How does a protein grip a surface that is part charge and part grease? The target here, a lipocalin-like domain-containing protein from a Saprospirales bacterium, sets a row of aspartates near exposed hydrophobic side chains. Acidic groups are costly to pull out of water without a polar partner, while oily ones favor being covered, and our nanobody has to deal with both. All structures and binding outcomes below come from computer prediction, with nothing measured.

The target: MFASCGDDTEDCSAGLYGDDCENRLQDLYIGTWSGDDCDGDPYSIVISGGDTAEDIVILNGGLEIQGKATSQTMFDIPTQTLTEPVFQLEVTIVGDGTLLEDGTISFTATVTSAFGGGTCTNIMTKQ

The starting nanobody: EVQLVESGGGVVQPGGSLRLSCVASRITYPPLKMAWYRQTPGNQRDWLATIDSIGSTNYADSVKGRFTVSRDNAKNTVYLQMNSLRPEDTALYYCRDKIFDYWGQGTLVTVSS

Predicted starting complex, target first:
């Protein structure tokens, strides 16, 4: 019996898509992405694969931010608290990303800490 | 309040080297992300390099391969090693805490024969 695995991830195992359920959602997001930070200065982030086909890890500033590719156009950053490894600062992060038709990602994150926080949306281009 | 003080500027011949220092004092928060800029008269400040807390760096194309940013967290100091200096590198050089938007007063670098 065939699973109904068109181009819709609803019919494949978690994190898989495509006609044969061979494509991993994480692969849509893995790479080096460049854009401007909230100050308008150039910066890059690296997205790597996590443990499963839907998991991604966003590497930024010594933080390893855990994310989940939820569809072929979206990933989520569930609310999580991380400890920055050099200064042991606890930060809380929540966010999401959208893969746009032009191949860029609109990435939004809210970061809070004992010293403040903020929300920023960046447009990132794959290198 | 955080105070950033740049030093190490001076006059150097083309092809020479300088190392700038940016010392952060009165730190009430971690200096997670630090950056270097430069400014010539009549122009906006140009971004040169950024370094995060774990030492990951990013550089403007105009200085990549010639300038190296580094940090010593135990001394709350960020460095800019400038090699193969050119007359167009003549500028006032600033360090900045990008998280809390603190700037130093700058240190002057003059490259002339």
């Amino acid at each position: 019996m065939f699973a109904s695995c068109g181009d819709d991830t609803e019919d494949c195992s978690a994190g898989l898509y495509g006609d044969d359920c061979e494509n991993r959602l994480q692969d849509l997001y893995i790479g080096t992405w460049s854009g401007d930070d909230c100050d308008g200065d150039p910066y890059s982030i690296v997205i790597s694969g996590g443990d499963t086909a839907e998991d991604i890890v966003i590497l930024n500033g010594g933080l390893e931010i855990q994310g989940k590719a939820t569809s072929q156009t979206m990933f989520d950053i569930p609310t999580q608290t991380l400890t920055e490894p050099v200064f042991q600062l606890e930060v809380t992060i929540v966010g999401d990303g959208t893969l746009l038709e032009d191949g860029t990602i609109s990435f939004t994150a809210t970061v809070t800490s004992a010293f403040g926080g903020g929300t920023c949306t960046n447009i990132m281009t794959k290198q | 309040e955080v105070q950033l003080v740049e030093s190490g500027g001076g006059v150097v011949q083309p092809g020479g080297s300088l190392r700038l220092s940016c010392v952060a004092s009165r730190i009430t928060y971690p200096p997670l992300k630090m950056a270097w800029y430069r400014q010539t008269p009549g122009n906006q400040r140009d971004w040169l390099a950024t370094i995060d807390s774990i030492g990951s760096t990013n550089y403007a194309d105009s200085v990549k391969g010639r300038f190296t940013v580094s940090r010593d967290n135990a001394k709350n100091t960020v460095y800019l090693q400038m090699n193969s200096l050119r007359p167009e590198d003549t500028a006032l050089y600033y360090c900045r805490d990008k998280i809390f938007d603190y700037w130093g007063q700058g240190t002057l670098v003059t490259v002339s024969s």

Numbering runs sequentially along each chain, without an antibody numbering scheme. Mutated residues always belong to the nanobody, and the residues they touch belong to the target. Each mutant is built on and compared with the current lead, initially the starting design, and its mutations are dropped unless it takes over.

What happens if we change arginine 96 to leucine and phenylalanine 100 to isoleucine? In CDR3, Arg96 forms salt bridges with the target's Asp39 and Asp41, while Phe100 rests against Phe115. The pair is expected to hurt badly, and no reliable pose emerges. Leucine cannot pair with an acid, though either mutation could contribute.

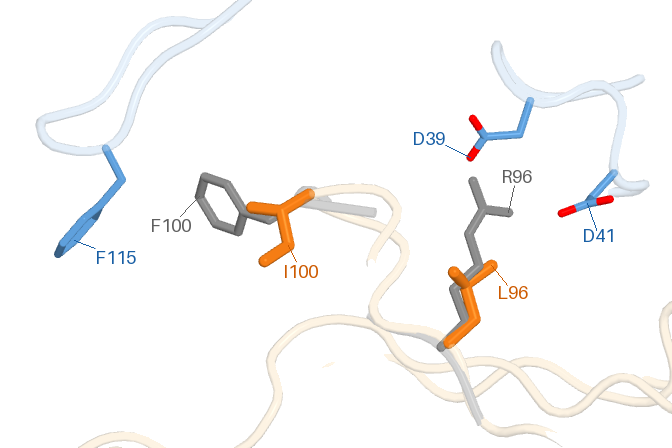
Arg96 to Leu and Phe100 to Ile, overlaid on the earlier pose near Asp39, Asp41 and Phe115, with old side chains gray, new ones orange and target residues blue. In every panel, a dashed line is a polar contact in that particular model; the discussion ignores those that don't recur across predictions.

How about proline 30 to methionine with aspartate 52 to arginine? Pro30, in CDR1, nestles against Phe87, Leu89 and Phe115, and Asp52, in CDR2, lies against Gly61. This should hurt a great deal. The placement becomes uncertain, perhaps because two long, flexible side chains replace compact ones.

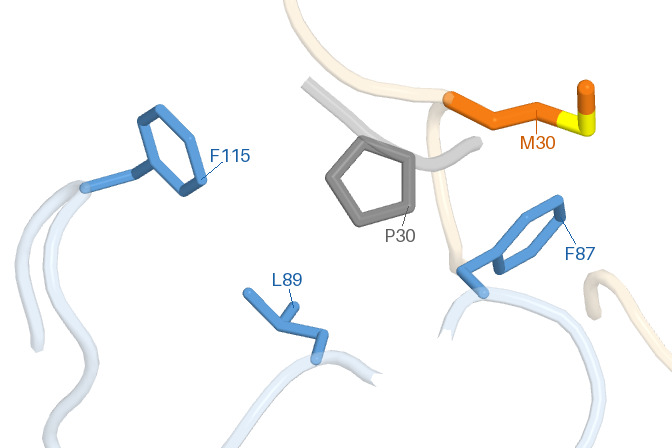
Pro30 to Met, with the target's Phe87, Leu89 and Phe115.

What comes of threonine 28 to valine and lysine 98 to valine? Thr28 in CDR1 only grazes Phe115, whereas Lys98 in CDR3 makes salt bridges to Asp37, Asp39 and Asp41. The prediction is that this hurts severely, leaving no dependable pose. Stripping a positive charge from three acids is the likelier cause.

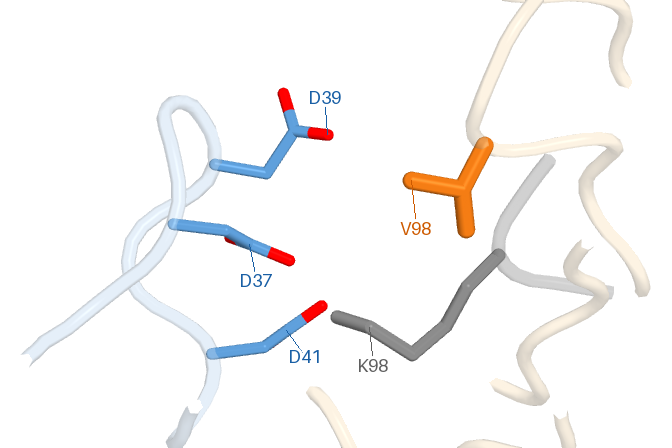
Lys98 to Val, with the target's Asp37, Asp39 and Asp41.

And tyrosine 29 to phenylalanine with leucine 32 to threonine? Within CDR1, Tyr29 leans on Phe115, and Leu32 on Glu84 and Phe87. These are expected to hurt greatly, and the complex is poorly defined. Position 29 loses only a hydroxyl, so suspicion falls on the shorter, more polar threonine.

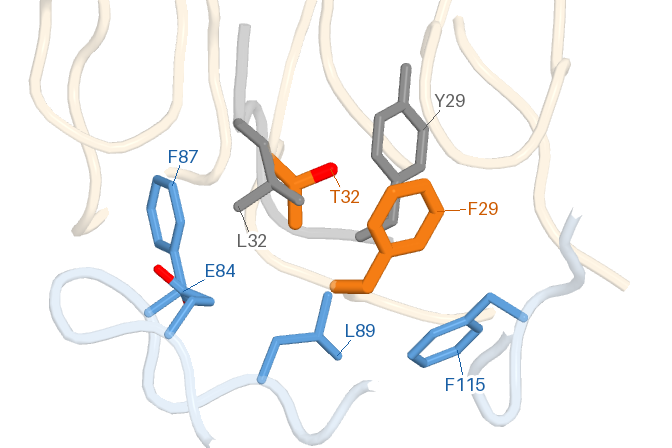
Leu32 to Thr and Tyr29 to Phe, near the target's Glu84, Phe87, Leu89 and Phe115.

Where does proline 30 to methionine lead when paired with leucine 32 to phenylalanine? Both original residues sit against Phe87. The combination is predicted to hurt heavily. No convincing pose remains, possibly because the larger side chains crowd this patch.

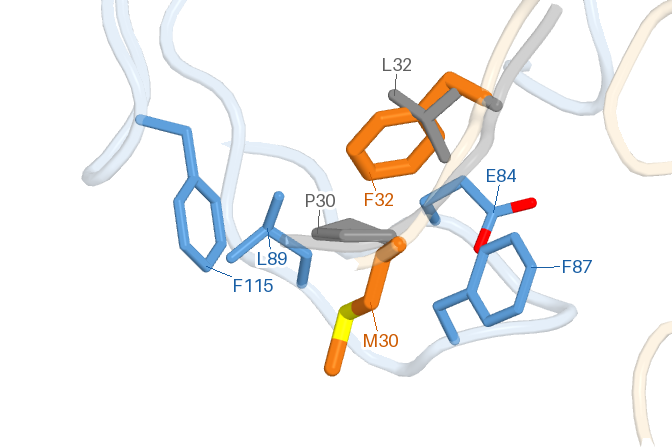
Leu32 to Phe and Pro30 to Met, near the target's Glu84, Phe87, Leu89 and Phe115.

What about leucine 32 to tyrosine and isoleucine 54 to leucine? Leu32 meets Glu84 and Phe87, and Ile54 in CDR2 covers Gly62 and Val86. Expect this to hurt sharply, with no trustworthy pose. Both replacements can still make hydrophobic contacts, so shape may be the trouble.

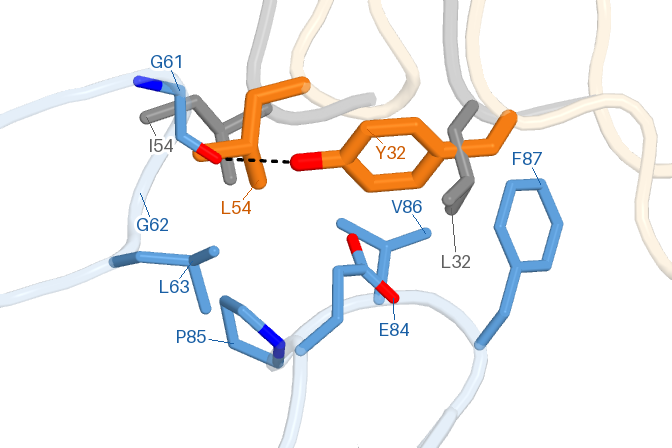
Leu32 to Tyr and Ile54 to Leu, near the target's Gly62, Glu84, Val86 and Phe87.

How do isoleucine 54 to glutamate and arginine 96 to asparagine fare? Ile54 contacts Gly62 and Val86, while Arg96 pairs with Asp39 and Asp41. Together they should hurt badly. The pose is unresolved, plausibly because the mutant adds an acid and removes a base opposite an acidic target.

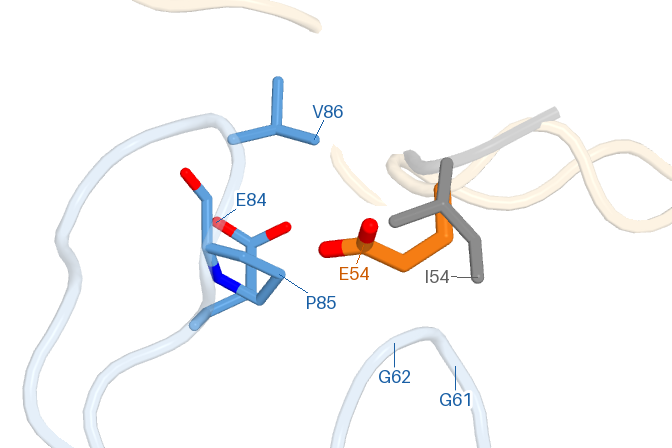
Ile54 to Glu, overlaid on the earlier pose near the target's Gly62, Glu84 and Val86.

Suppose we change proline 30 to leucine and leucine 32 to methionine? Between them, the originals cover Glu84, Phe87, Leu89 and Phe115. A large predicted hurt to binding follows, with no settled placement. Hydrophobic character alone seems insufficient here, and proline's ring may also help shape the loop.

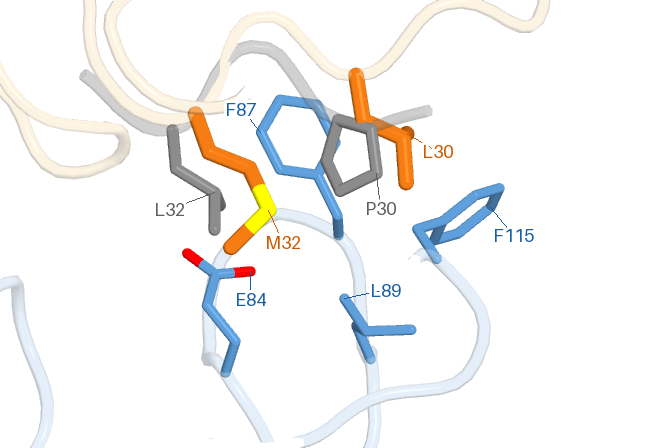
Leu32 to Met and Pro30 to Leu, near the target's Glu84, Phe87, Leu89 and Phe115.

What do isoleucine 99 to phenylalanine and phenylalanine 100 to leucine do? In CDR3, Ile99 has no consistent partner, and Phe100 contacts Phe115. The pair is expected to help, and this mutant becomes the current lead. Leu100 keeps the Phe115 contact, while Phe99 brushes Leu89, Ser113, Phe115 and Gly116. The ring may reach surface that isoleucine misses.

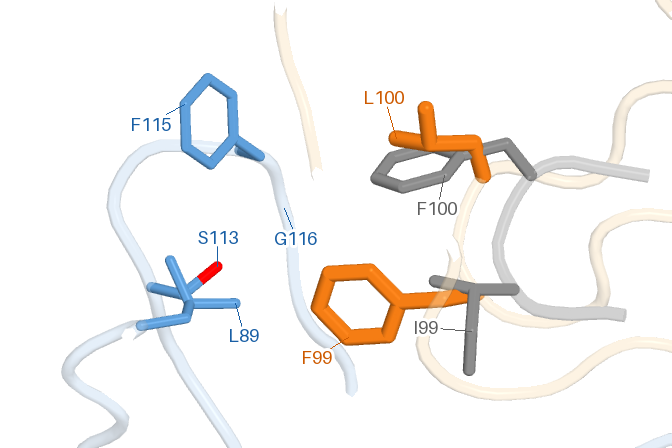
Phe100 to Leu and Ile99 to Phe, near the target's Leu89, Ser113, Phe115 and Gly116.

What follows from leucine 32 to phenylalanine with serine 53 to methionine? Leu32 now touches Leu89 as well as Glu84 and Phe87. Ser53, in CDR2, hydrogen bonds to Glu84 and lies against Val86 and Phe87. The mutations are predicted to hurt severely, leaving the pose in doubt. Extra bulk at two neighboring contact points is a possible cause.

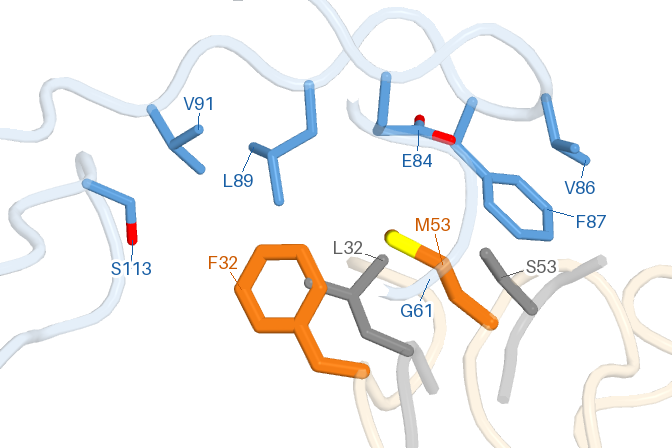
Ser53 to Met and Leu32 to Phe, near the target's Glu84, Val86, Phe87 and Leu89.

How about threonine 28 to tyrosine and lysine 98 to glutamine? Thr28 skims Phe115, and Lys98 still engages all three aspartates. This is expected to hurt greatly, and no reliable pose is found. Glutamine is polar but neutral, which suggests that the charge itself matters.

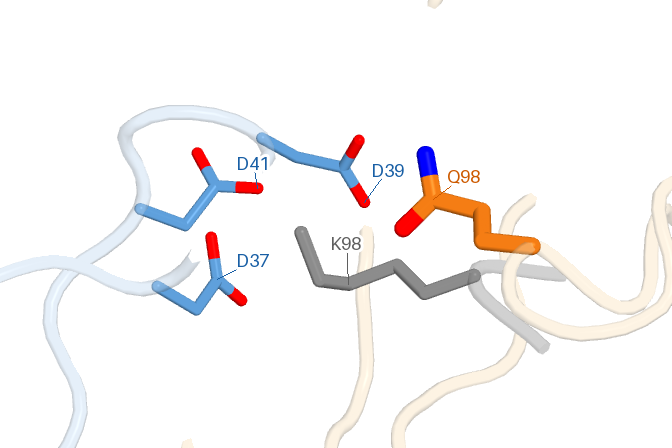
Lys98 to Gln, with the target's Asp37, Asp39 and Asp41.

What if we change proline 31 to methionine and aspartate 101 to glycine? Pro31 in CDR1 rests on Phe87, and Asp101 in CDR3 has no lasting target contact. These should help, and both pass into the current lead. Met31 only grazes Phe87 and Gly101 stays out of contact, so their own contacts don't explain the gain. Elsewhere, the nanobody's Phe99 gains contact with Val111 and its Leu100 with Gly116, while its Ile54 leaves Gly62 and its Asn58 loses a hydrogen bond to the target's Pro42 backbone. Glycine may let CDR3 settle differently, and it also removes a negative charge.

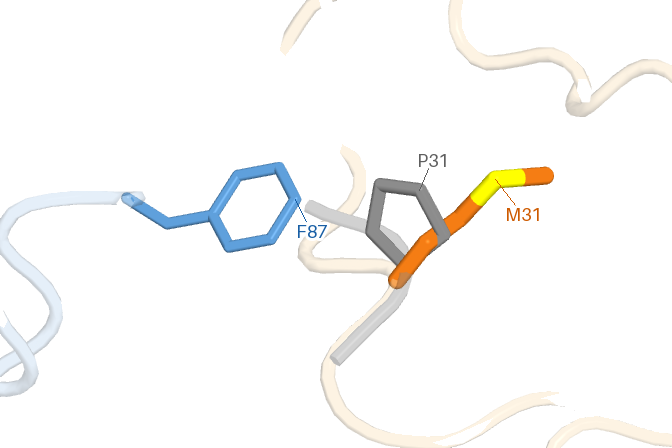
Pro31 to Met, with the target's Phe87.

And methionine 31 to phenylalanine with phenylalanine 99 back to isoleucine? Met31 lightly touches Phe87, and Phe99 sits against Val111. The pair is expected to hurt. Phe31 likewise just grazes Phe87, and although the nanobody's Ile54 regains Gly62, Ile99 holds no consistent contact. That points toward the ring at 99 being useful, without isolating it.

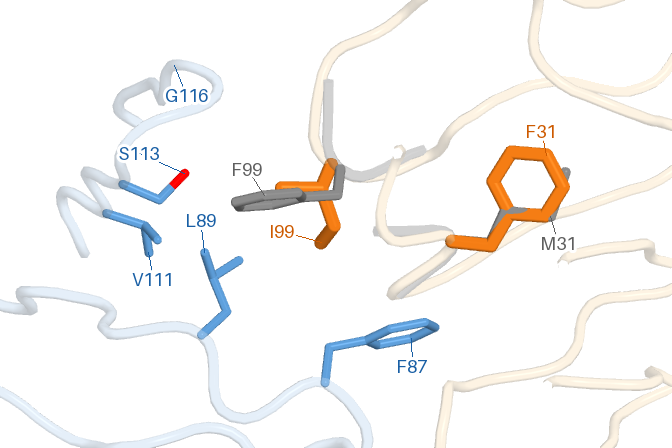
Phe99 to Ile and Met31 to Phe, near the target's Phe87, Leu89 and Val111.

What results from threonine 28 to asparagine and serine 53 to aspartate? Thr28 brushes Phe115, while Ser53 hydrogen bonds to Glu84 and touches Val86 and Phe87. The prediction is that they help, making this mutant the current lead. Asn28 still only brushes Phe115, but the nanobody's Arg26 now lies against that ring. Asp53 contacts Gly61, Glu84 and Val86 and hydrogen bonds to the Gly62 backbone. These new contacts may outweigh the repulsion between Asp53 and nearby Glu84.

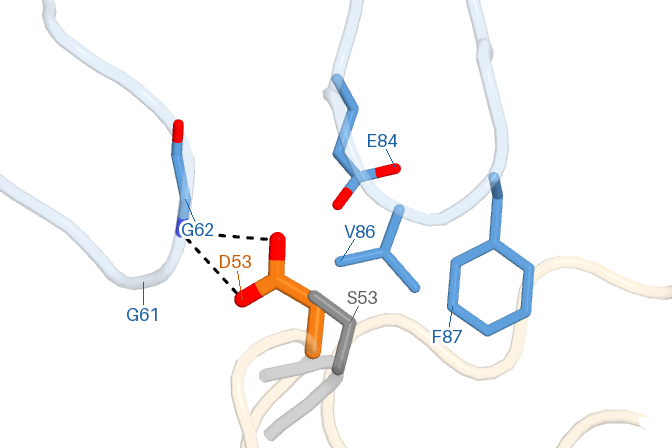
Ser53 to Asp, near the target's Gly61, Gly62, Glu84, Val86 and Phe87.

How do tyrosine 29 to aspartate and arginine 96 to leucine play out? Tyr29 now makes only light contact with Phe87, and Arg96 bridges to Asp39 alone. This is predicted to hurt. Asp29 skims Phe87 and Phe115, and Leu96 hardly reaches Asp39. The lost salt bridge is a likely contributor, though the complex can still be modelled without it.

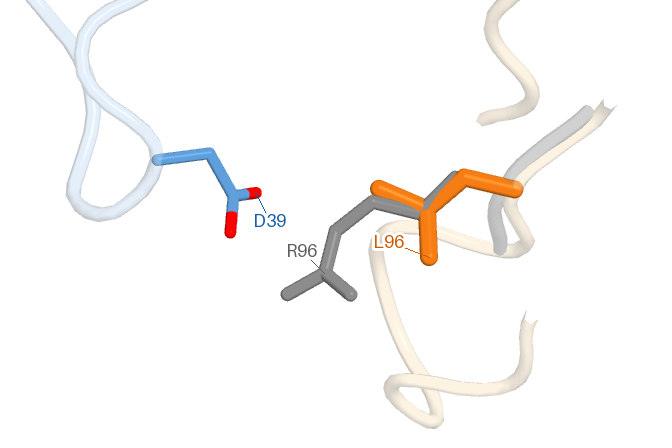
Arg96 to Leu, with the target's Asp39.

What about isoleucine 54 to methionine and lysine 98 to tyrosine? Ile54 now rests on Gly61, and Lys98 pairs with Asp37, Asp39 and Asp41. The mutations are expected to hurt badly, with no credible pose. As with valine and glutamine, a neutral residue at 98 probably leaves those acids poorly compensated.

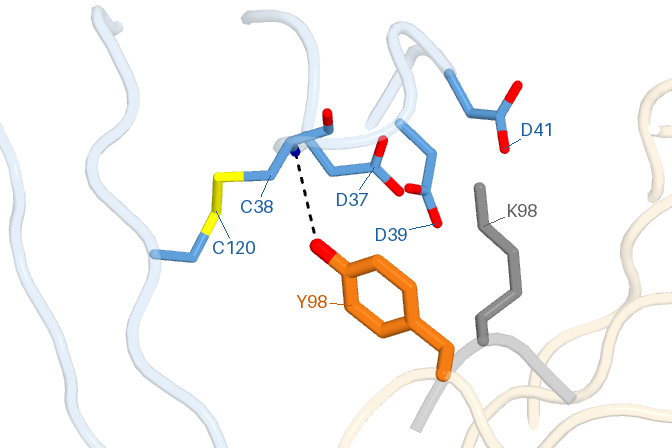
Lys98 to Tyr, near the target's Asp37, Asp39 and Asp41.

The best design overall carries Asn28, Met31, Asp53, Phe99, Leu100 and Gly101. Together, these mutations are expected to help greatly relative to the start, and the interface is modelled with confidence.

Its sequence: EVQLVESGGGVVQPGGSLRLSCVASRINYPMLKMAWYRQTPGNQRDWLATIDDIGSTNYADSVKGRFTVSRDNAKNTVYLQMNSLRPEDTALYYCRDKFLGYWGQGTLVTVSS

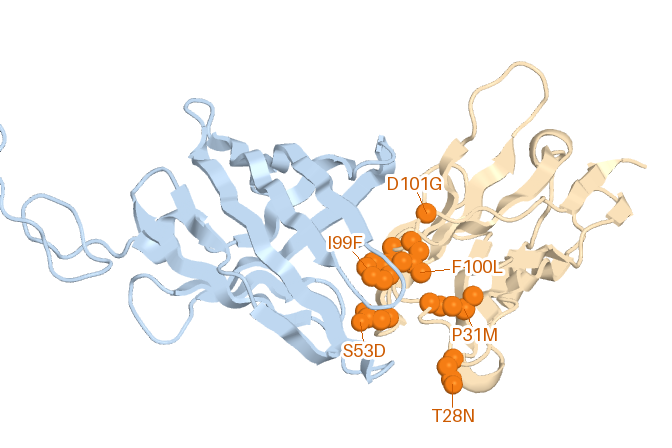
The whole final complex, with the target pale blue, the nanobody pale orange and side chains that differ from the start as orange spheres.

So what does this target want? The predictions favor positive charge facing its Asp37, Asp39 and Asp41, supplied by the nanobody's Lys98 and Arg96. Framework residues add support, with the nanobody's Tyr37 hydrogen bonding to the target's Asp41, Trp47 covering Asp41 and Pro42, and Asn73 touching Phe87.

On the hydrophobic side, they favor closely fitted shapes: the nanobody's Pro30 and Leu32 against the target's Phe87 and Leu89, an aromatic ring at 99 reaching Leu89 and Val111, and Leu100 on Phe115 and Gly116. Near the target's Gly61 and Gly62, they favor a short hydrogen-bonding side chain at nanobody position 53, with Ile54 beside it.

They argue against neutralizing the nanobody's positions 96 or 98, or reshaping 30, 32 or 54, even with other hydrophobic residues. Because every mutant carries two mutations, each preference for a single position remains an inference.